Student: How does a small protein grip a surface that mixes arginines and aspartates with patches of hydrocarbon? That is the problem at this mostly helical site on a DUF402 domain-containing protein from Microcella, and the starting point is a 73-residue minibinder.

Target: MTLEPGSDAELRWRKWDGSPHWVHPVIVLGEDETGVWFGQQQGTVSRRPGADFHAYRPNVKVLMPGEQWMPAFFPDREGSRIGLYVDIAAELRLEEFGASAIDMDLDVIVRAPRASPYIDDVDEFSEHRRTLGYPDAVAARVLADARRVRDLAARREGVFDGRAAAWLALMER

Starting binder: MDEKKAQEYLDILGIDTSKADIERLISDKVSVLYVEISPEDFDRSNLKNLPPDTKYNAFSTPDDVYILIFERK

Tutor: Charges need partners, while nonpolar patches need side chains that fit. All structures and binding effects here are computed, not measured. Initially, the binder's Asp21, Glu23 and Glu36 form salt bridges with target Arg147, and its Tyr34, Phe59 and Phe70 lie against the target's helices. Each mutant is compared with the incumbent, the best design so far.

Student: What does Leu68Tyr + Phe70Pro do in the binder's fourth strand?

Tutor: It is predicted to impair binding severely. Leu68 only grazes target Val122, whereas Phe70 rests against Val122, Asp123 and Ser126. The mutant has no reliable docked position. Proline removes both the aromatic ring and a backbone NH, which may disturb the strand, but the tyrosine could also contribute.

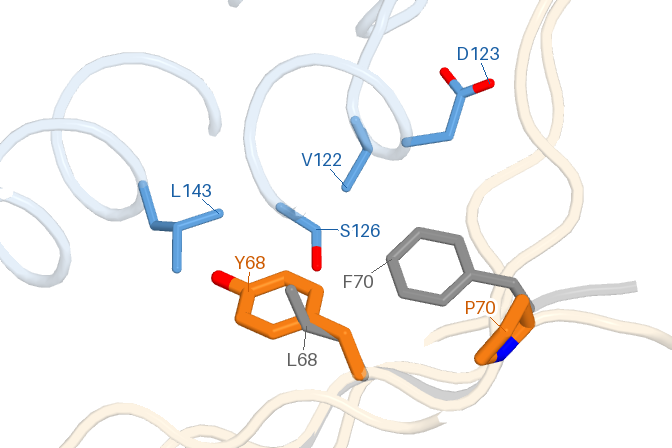
Leu68Tyr + Phe70Pro is laid onto the earlier pose near target Val122, Asp123, Ser126 and Leu143, with old side chains gray, new ones orange and target residues blue. Dashes in these pictures mark polar contacts in a single prediction; the text goes by what most predictions agree on, which may be fewer bonds.

Student: And Asp28Phe + Phe70Asp?

Tutor: This pair is computed to be strongly unfavorable, and the binder cannot be placed with confidence. Its loop residue Asp28 originally just brushes target Arg111 and Tyr118. At position 70, a carboxylate could be repelled by target Asp123 and would cover Val122 poorly, although the two effects cannot be separated.

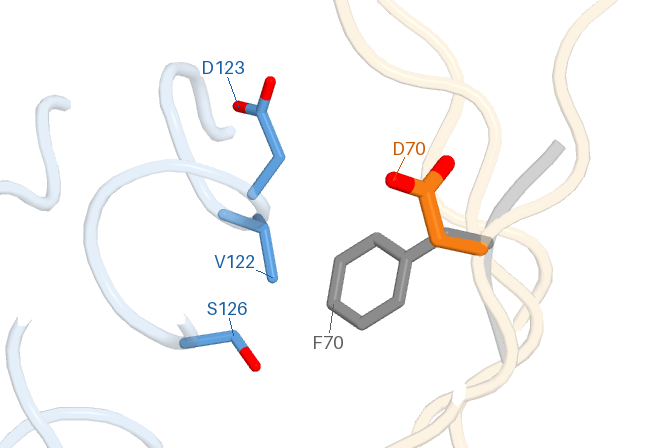
Phe70Asp is laid onto the earlier pose beside target Val122, Asp123 and Ser126.

Student: What about Phe59Tyr, in the third strand?

Tutor: Binding is predicted to be greatly impaired. Phe59 nestles among target Arg129, Asp136, Ala139, Ala140 and Leu143, and with tyrosine no dependable pose emerges. Presumably the added hydroxyl finds no room, or no partner to compensate for leaving water.

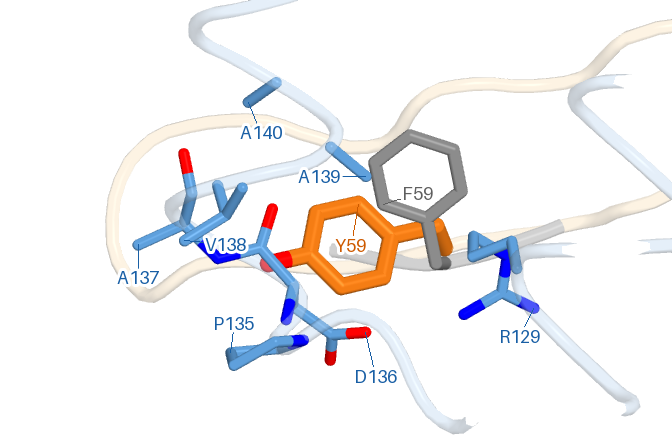
Phe59Tyr is laid onto the earlier pose near target Arg129, Asp136, Ala139 and Ala140.

Student: How does Val32Phe + Ala58Tyr fare?

Tutor: The computed effect is highly unfavorable. Val32, in the second strand, sits against target Val122, and Ala58, in the third, scarcely reaches target Arg129. The mutant's placement is uncertain; either new ring might crowd the interface or the binder's own fold.

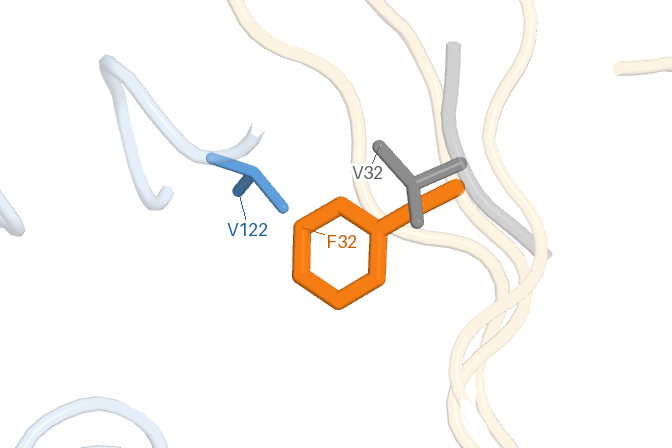
Val32Phe is shown with target Val122.

Student: What happens with Asp28Thr + Glu36Gln?

Tutor: It is predicted to improve binding and becomes the incumbent. Thr28 hydrogen-bonds to target Asp120 through both side chain and backbone, plausibly an easier approach without aspartate's negative charge. Gln36, in the second strand, gives up the salt bridge and barely meets target Arg147, while binder Ser27 loses contact with target Tyr118. The gain belongs to the pair.

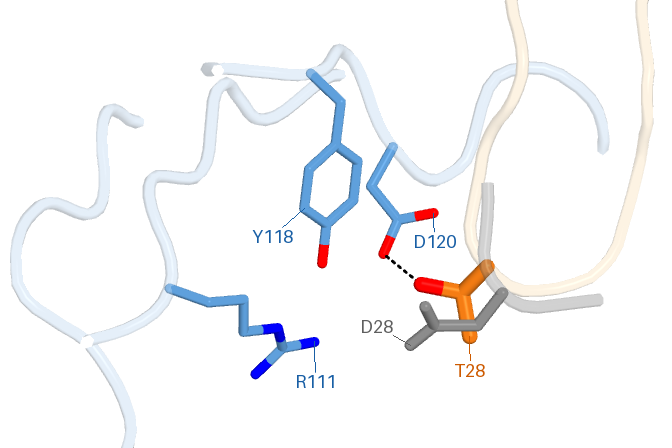
Asp28Thr is shown with target Arg111, Tyr118 and Asp120.

Student: And Glu23Leu + Tyr56Pro on that background?

Tutor: Together they are predicted to impair binding badly, leaving no trustworthy pose. Leucine cannot replace the salt bridges from Glu23, in the first strand, to target Arg147 and Arg150. Tyr56 hardly touches target Arg130, but proline there could distort the third strand.

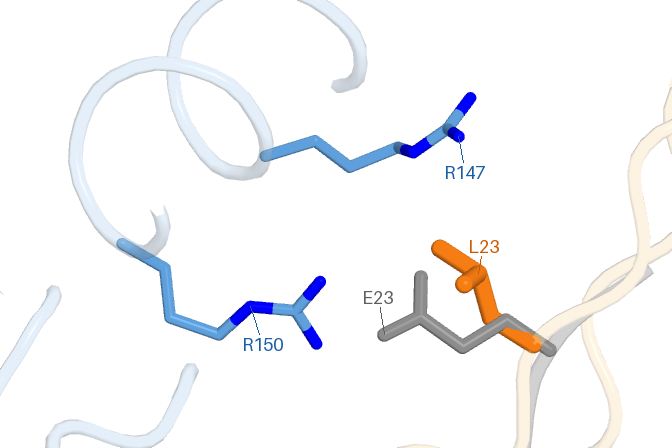
Glu23Leu is shown with target Arg147 and Arg150.

Student: What about Glu23Asp + Asn57Gln?

Tutor: This is computed to be favorable, so both mutations carry forward. The shorter Asp23 keeps its salt bridges and also lies against target Arg147. The longer Gln57, in the third strand, retains hydrogen bonds to target Ser126 and Arg129 and now reaches Arg130. Elsewhere, binder Leu25 meets target Val122, and binder Ser27 hydrogen-bonds to the backbone of target Ile119. The fit may be closer, though neither mutation can take sole credit.

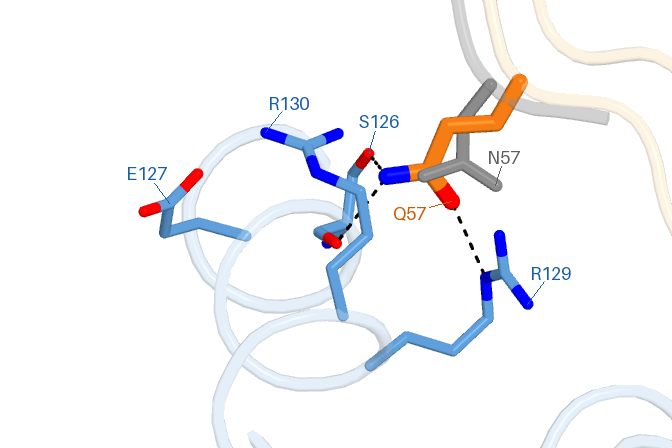
Asn57Gln is shown with target Ser126, Glu127, Arg129 and Arg130.

Student: What does Asp23Trp + Phe70Leu do?

Tutor: It is predicted to impair binding sharply. No convincing complex appears. Tryptophan removes the charge facing target Arg147 and Arg150, and leucine offers a smaller, nonplanar surface to target Val122 and Ser126. Either could be responsible.

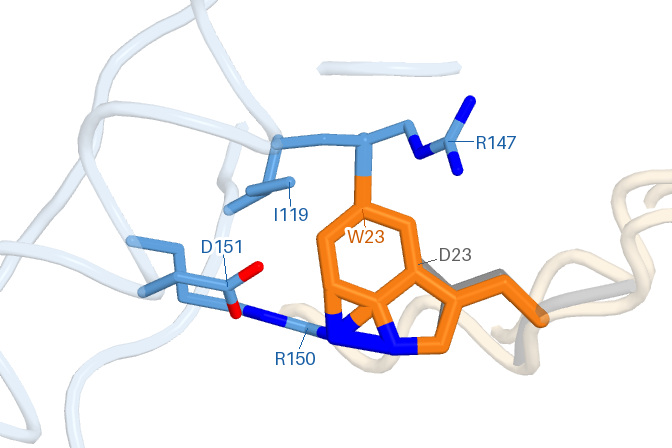
Asp23Trp is shown with target Ile119, Arg147, Arg150 and Asp151.

Student: And Phe59Trp + Phe70Ala?

Tutor: The combination is computed to be very unfavorable. The binder shifts: Trp59 contacts target Ile27 and hydrogen-bonds to target Gln41, Ala70 meets target Pro5, and binder Gln57 loses its hydrogen bond to target Ser126. The original pocket may be too small for tryptophan, but the missing ring at position 70 confounds that reading.

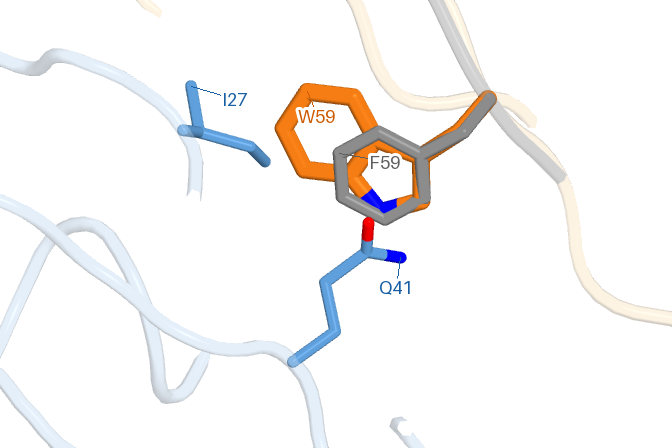
Phe59Trp is shown near target Ile27 and Gln41, with the old binder laid onto the new pose.

Student: How about Tyr34Trp + Phe70Ala?

Tutor: Here binding is predicted to be heavily impaired. Tyr34, in the second strand, covers target Leu143 and Arg147; tryptophan keeps only Arg147. Ala70 makes no lasting contact, and the binder's loop loses its hydrogen bonds to target Ile119 and Asp120. Binder Leu68 picks up Leu143, apparently too little compensation.

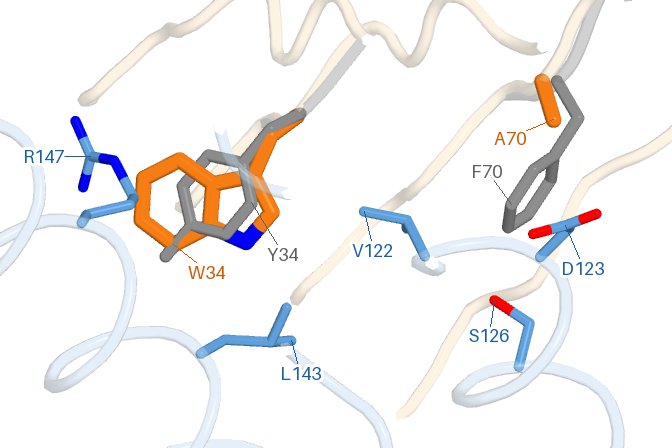
Tyr34Trp + Phe70Ala is shown with target Val122, Asp123, Ser126, Leu143 and Arg147.

Student: What does Ser45Glu do in the binder's second helix?

Tutor: Predicted binding is essentially unchanged, and the incumbent stays. Neither side chain steadily touches the target. Binder Ser27 regains target Tyr118, while the loop's hydrogen bonds to Ile119 and Asp120 disappear. The contacts don't explain this distant change, but it suggests those bonds are not decisive.

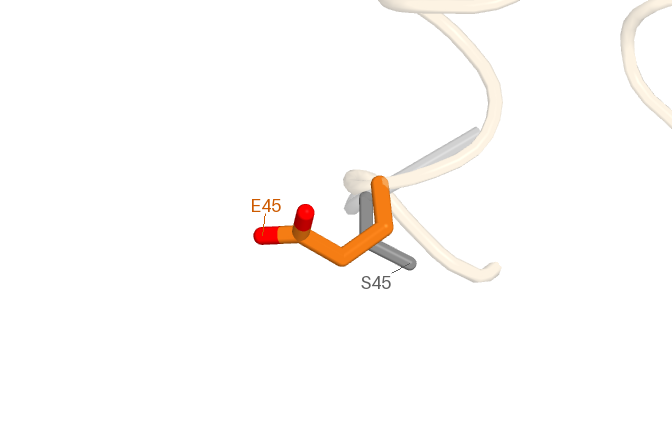
Ser45Glu is shown, with no target residue close enough to draw.

Student: And Gln57Asp?

Tutor: That mutation is predicted to improve binding, giving a new incumbent. Asp57 forms salt bridges with target Arg129 and Arg130 and still hydrogen-bonds to Ser126, though no longer to its backbone. Binder Ser27 also loses its bond to target Ile119. A carboxylate probably suits the neighboring arginines better than the neutral amide of glutamine or asparagine.

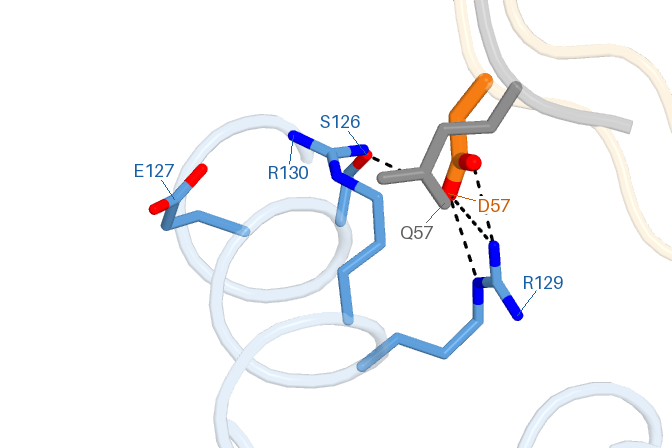
Gln57Asp is shown with target Ser126, Glu127, Arg129 and Arg130.

Student: What about Gln36Arg?

Tutor: It is computed to be about neutral and is not kept. Glutamine only skims target Arg147, and arginine puts a like charge nearby. Perhaps the flexible side chain stays wet enough for water to screen the repulsion.

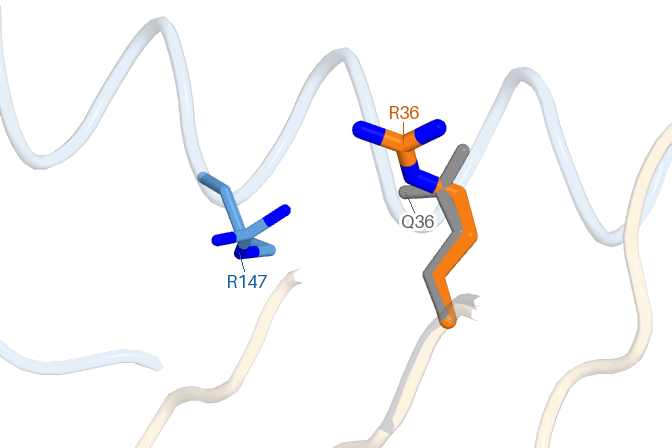
Gln36Arg is shown with target Arg147.

Student: How does Asp23Phe + Tyr66Phe fare?

Tutor: It is computed to be markedly unfavorable. Phe23 still leans on target Arg147 but loses the salt bridges to it and Arg150. Phe66, in the fourth strand, keeps target Ala140 and adds Leu143, and binder Gln36 gains a hydrogen bond to Arg147. The lost charge is the likelier cause, though it is not isolated.

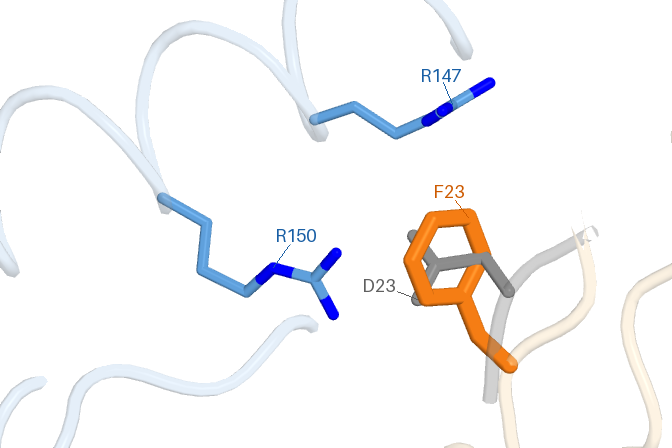
Asp23Phe is shown with target Arg147 and Arg150.

Student: And Arg24Tyr, in the first strand?

Tutor: No real change in binding is predicted, so the incumbent stands. Both side chains make only glancing contact with target Arg150, which probably leaves little to gain or lose.

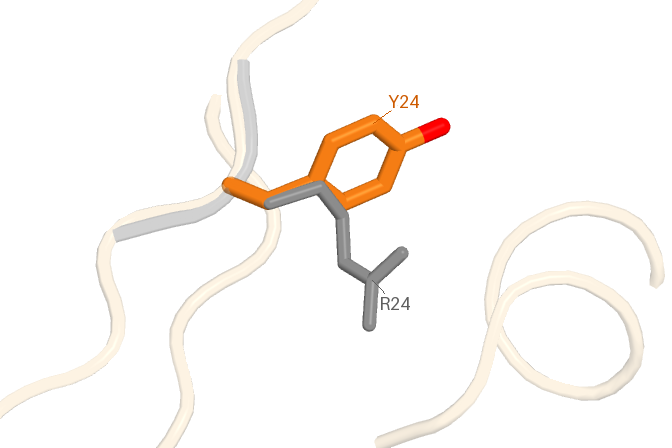
Arg24Tyr is shown, with no target residue near enough to draw.

Student: Which design is best overall?

Tutor: The one carrying Glu23Asp + Asp28Thr + Glu36Gln + Asn57Asp. It is predicted to improve binding greatly over the start, and its modelled interface is confident.

Final binder: MDEKKAQEYLDILGIDTSKADIDRLISTKVSVLYVQISPEDFDRSNLKNLPPDTKYDAFSTPDDVYILIFERK

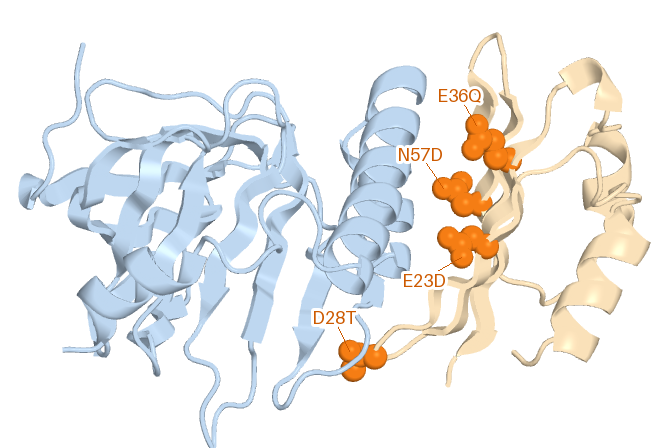
The final complex shows the target in pale blue and the binder in pale orange, with side chains that differ from the start as orange spheres.

Student: So what does this target want from a binder?

Tutor: The predictions favor carboxylates facing its arginines, with closely fitted nonpolar groups between. Binder Asp57 pairs with target Arg129 and Arg130, Asp23 with Arg147 and Arg150, and Asp21 with Arg147. Binder Phe59 fills the pocket by target Ala139, Ala140 and Leu143, Tyr34 covers Leu143 and Arg147, and Phe70 joins Leu25 and Val32 around Val122. A small polar residue at binder position 28 appears to suit target Asp120, while positions 24, 36 and 45 tolerate the substitutions tried.

The clearest thing to avoid is a hydroxyl on the ring at binder position 59. The predictions also disfavor hydrophobic residues at 23, replacing Phe70, prolines in the strands and larger rings at 32, 34, 58 or 59, although all of those warnings rest on paired mutations.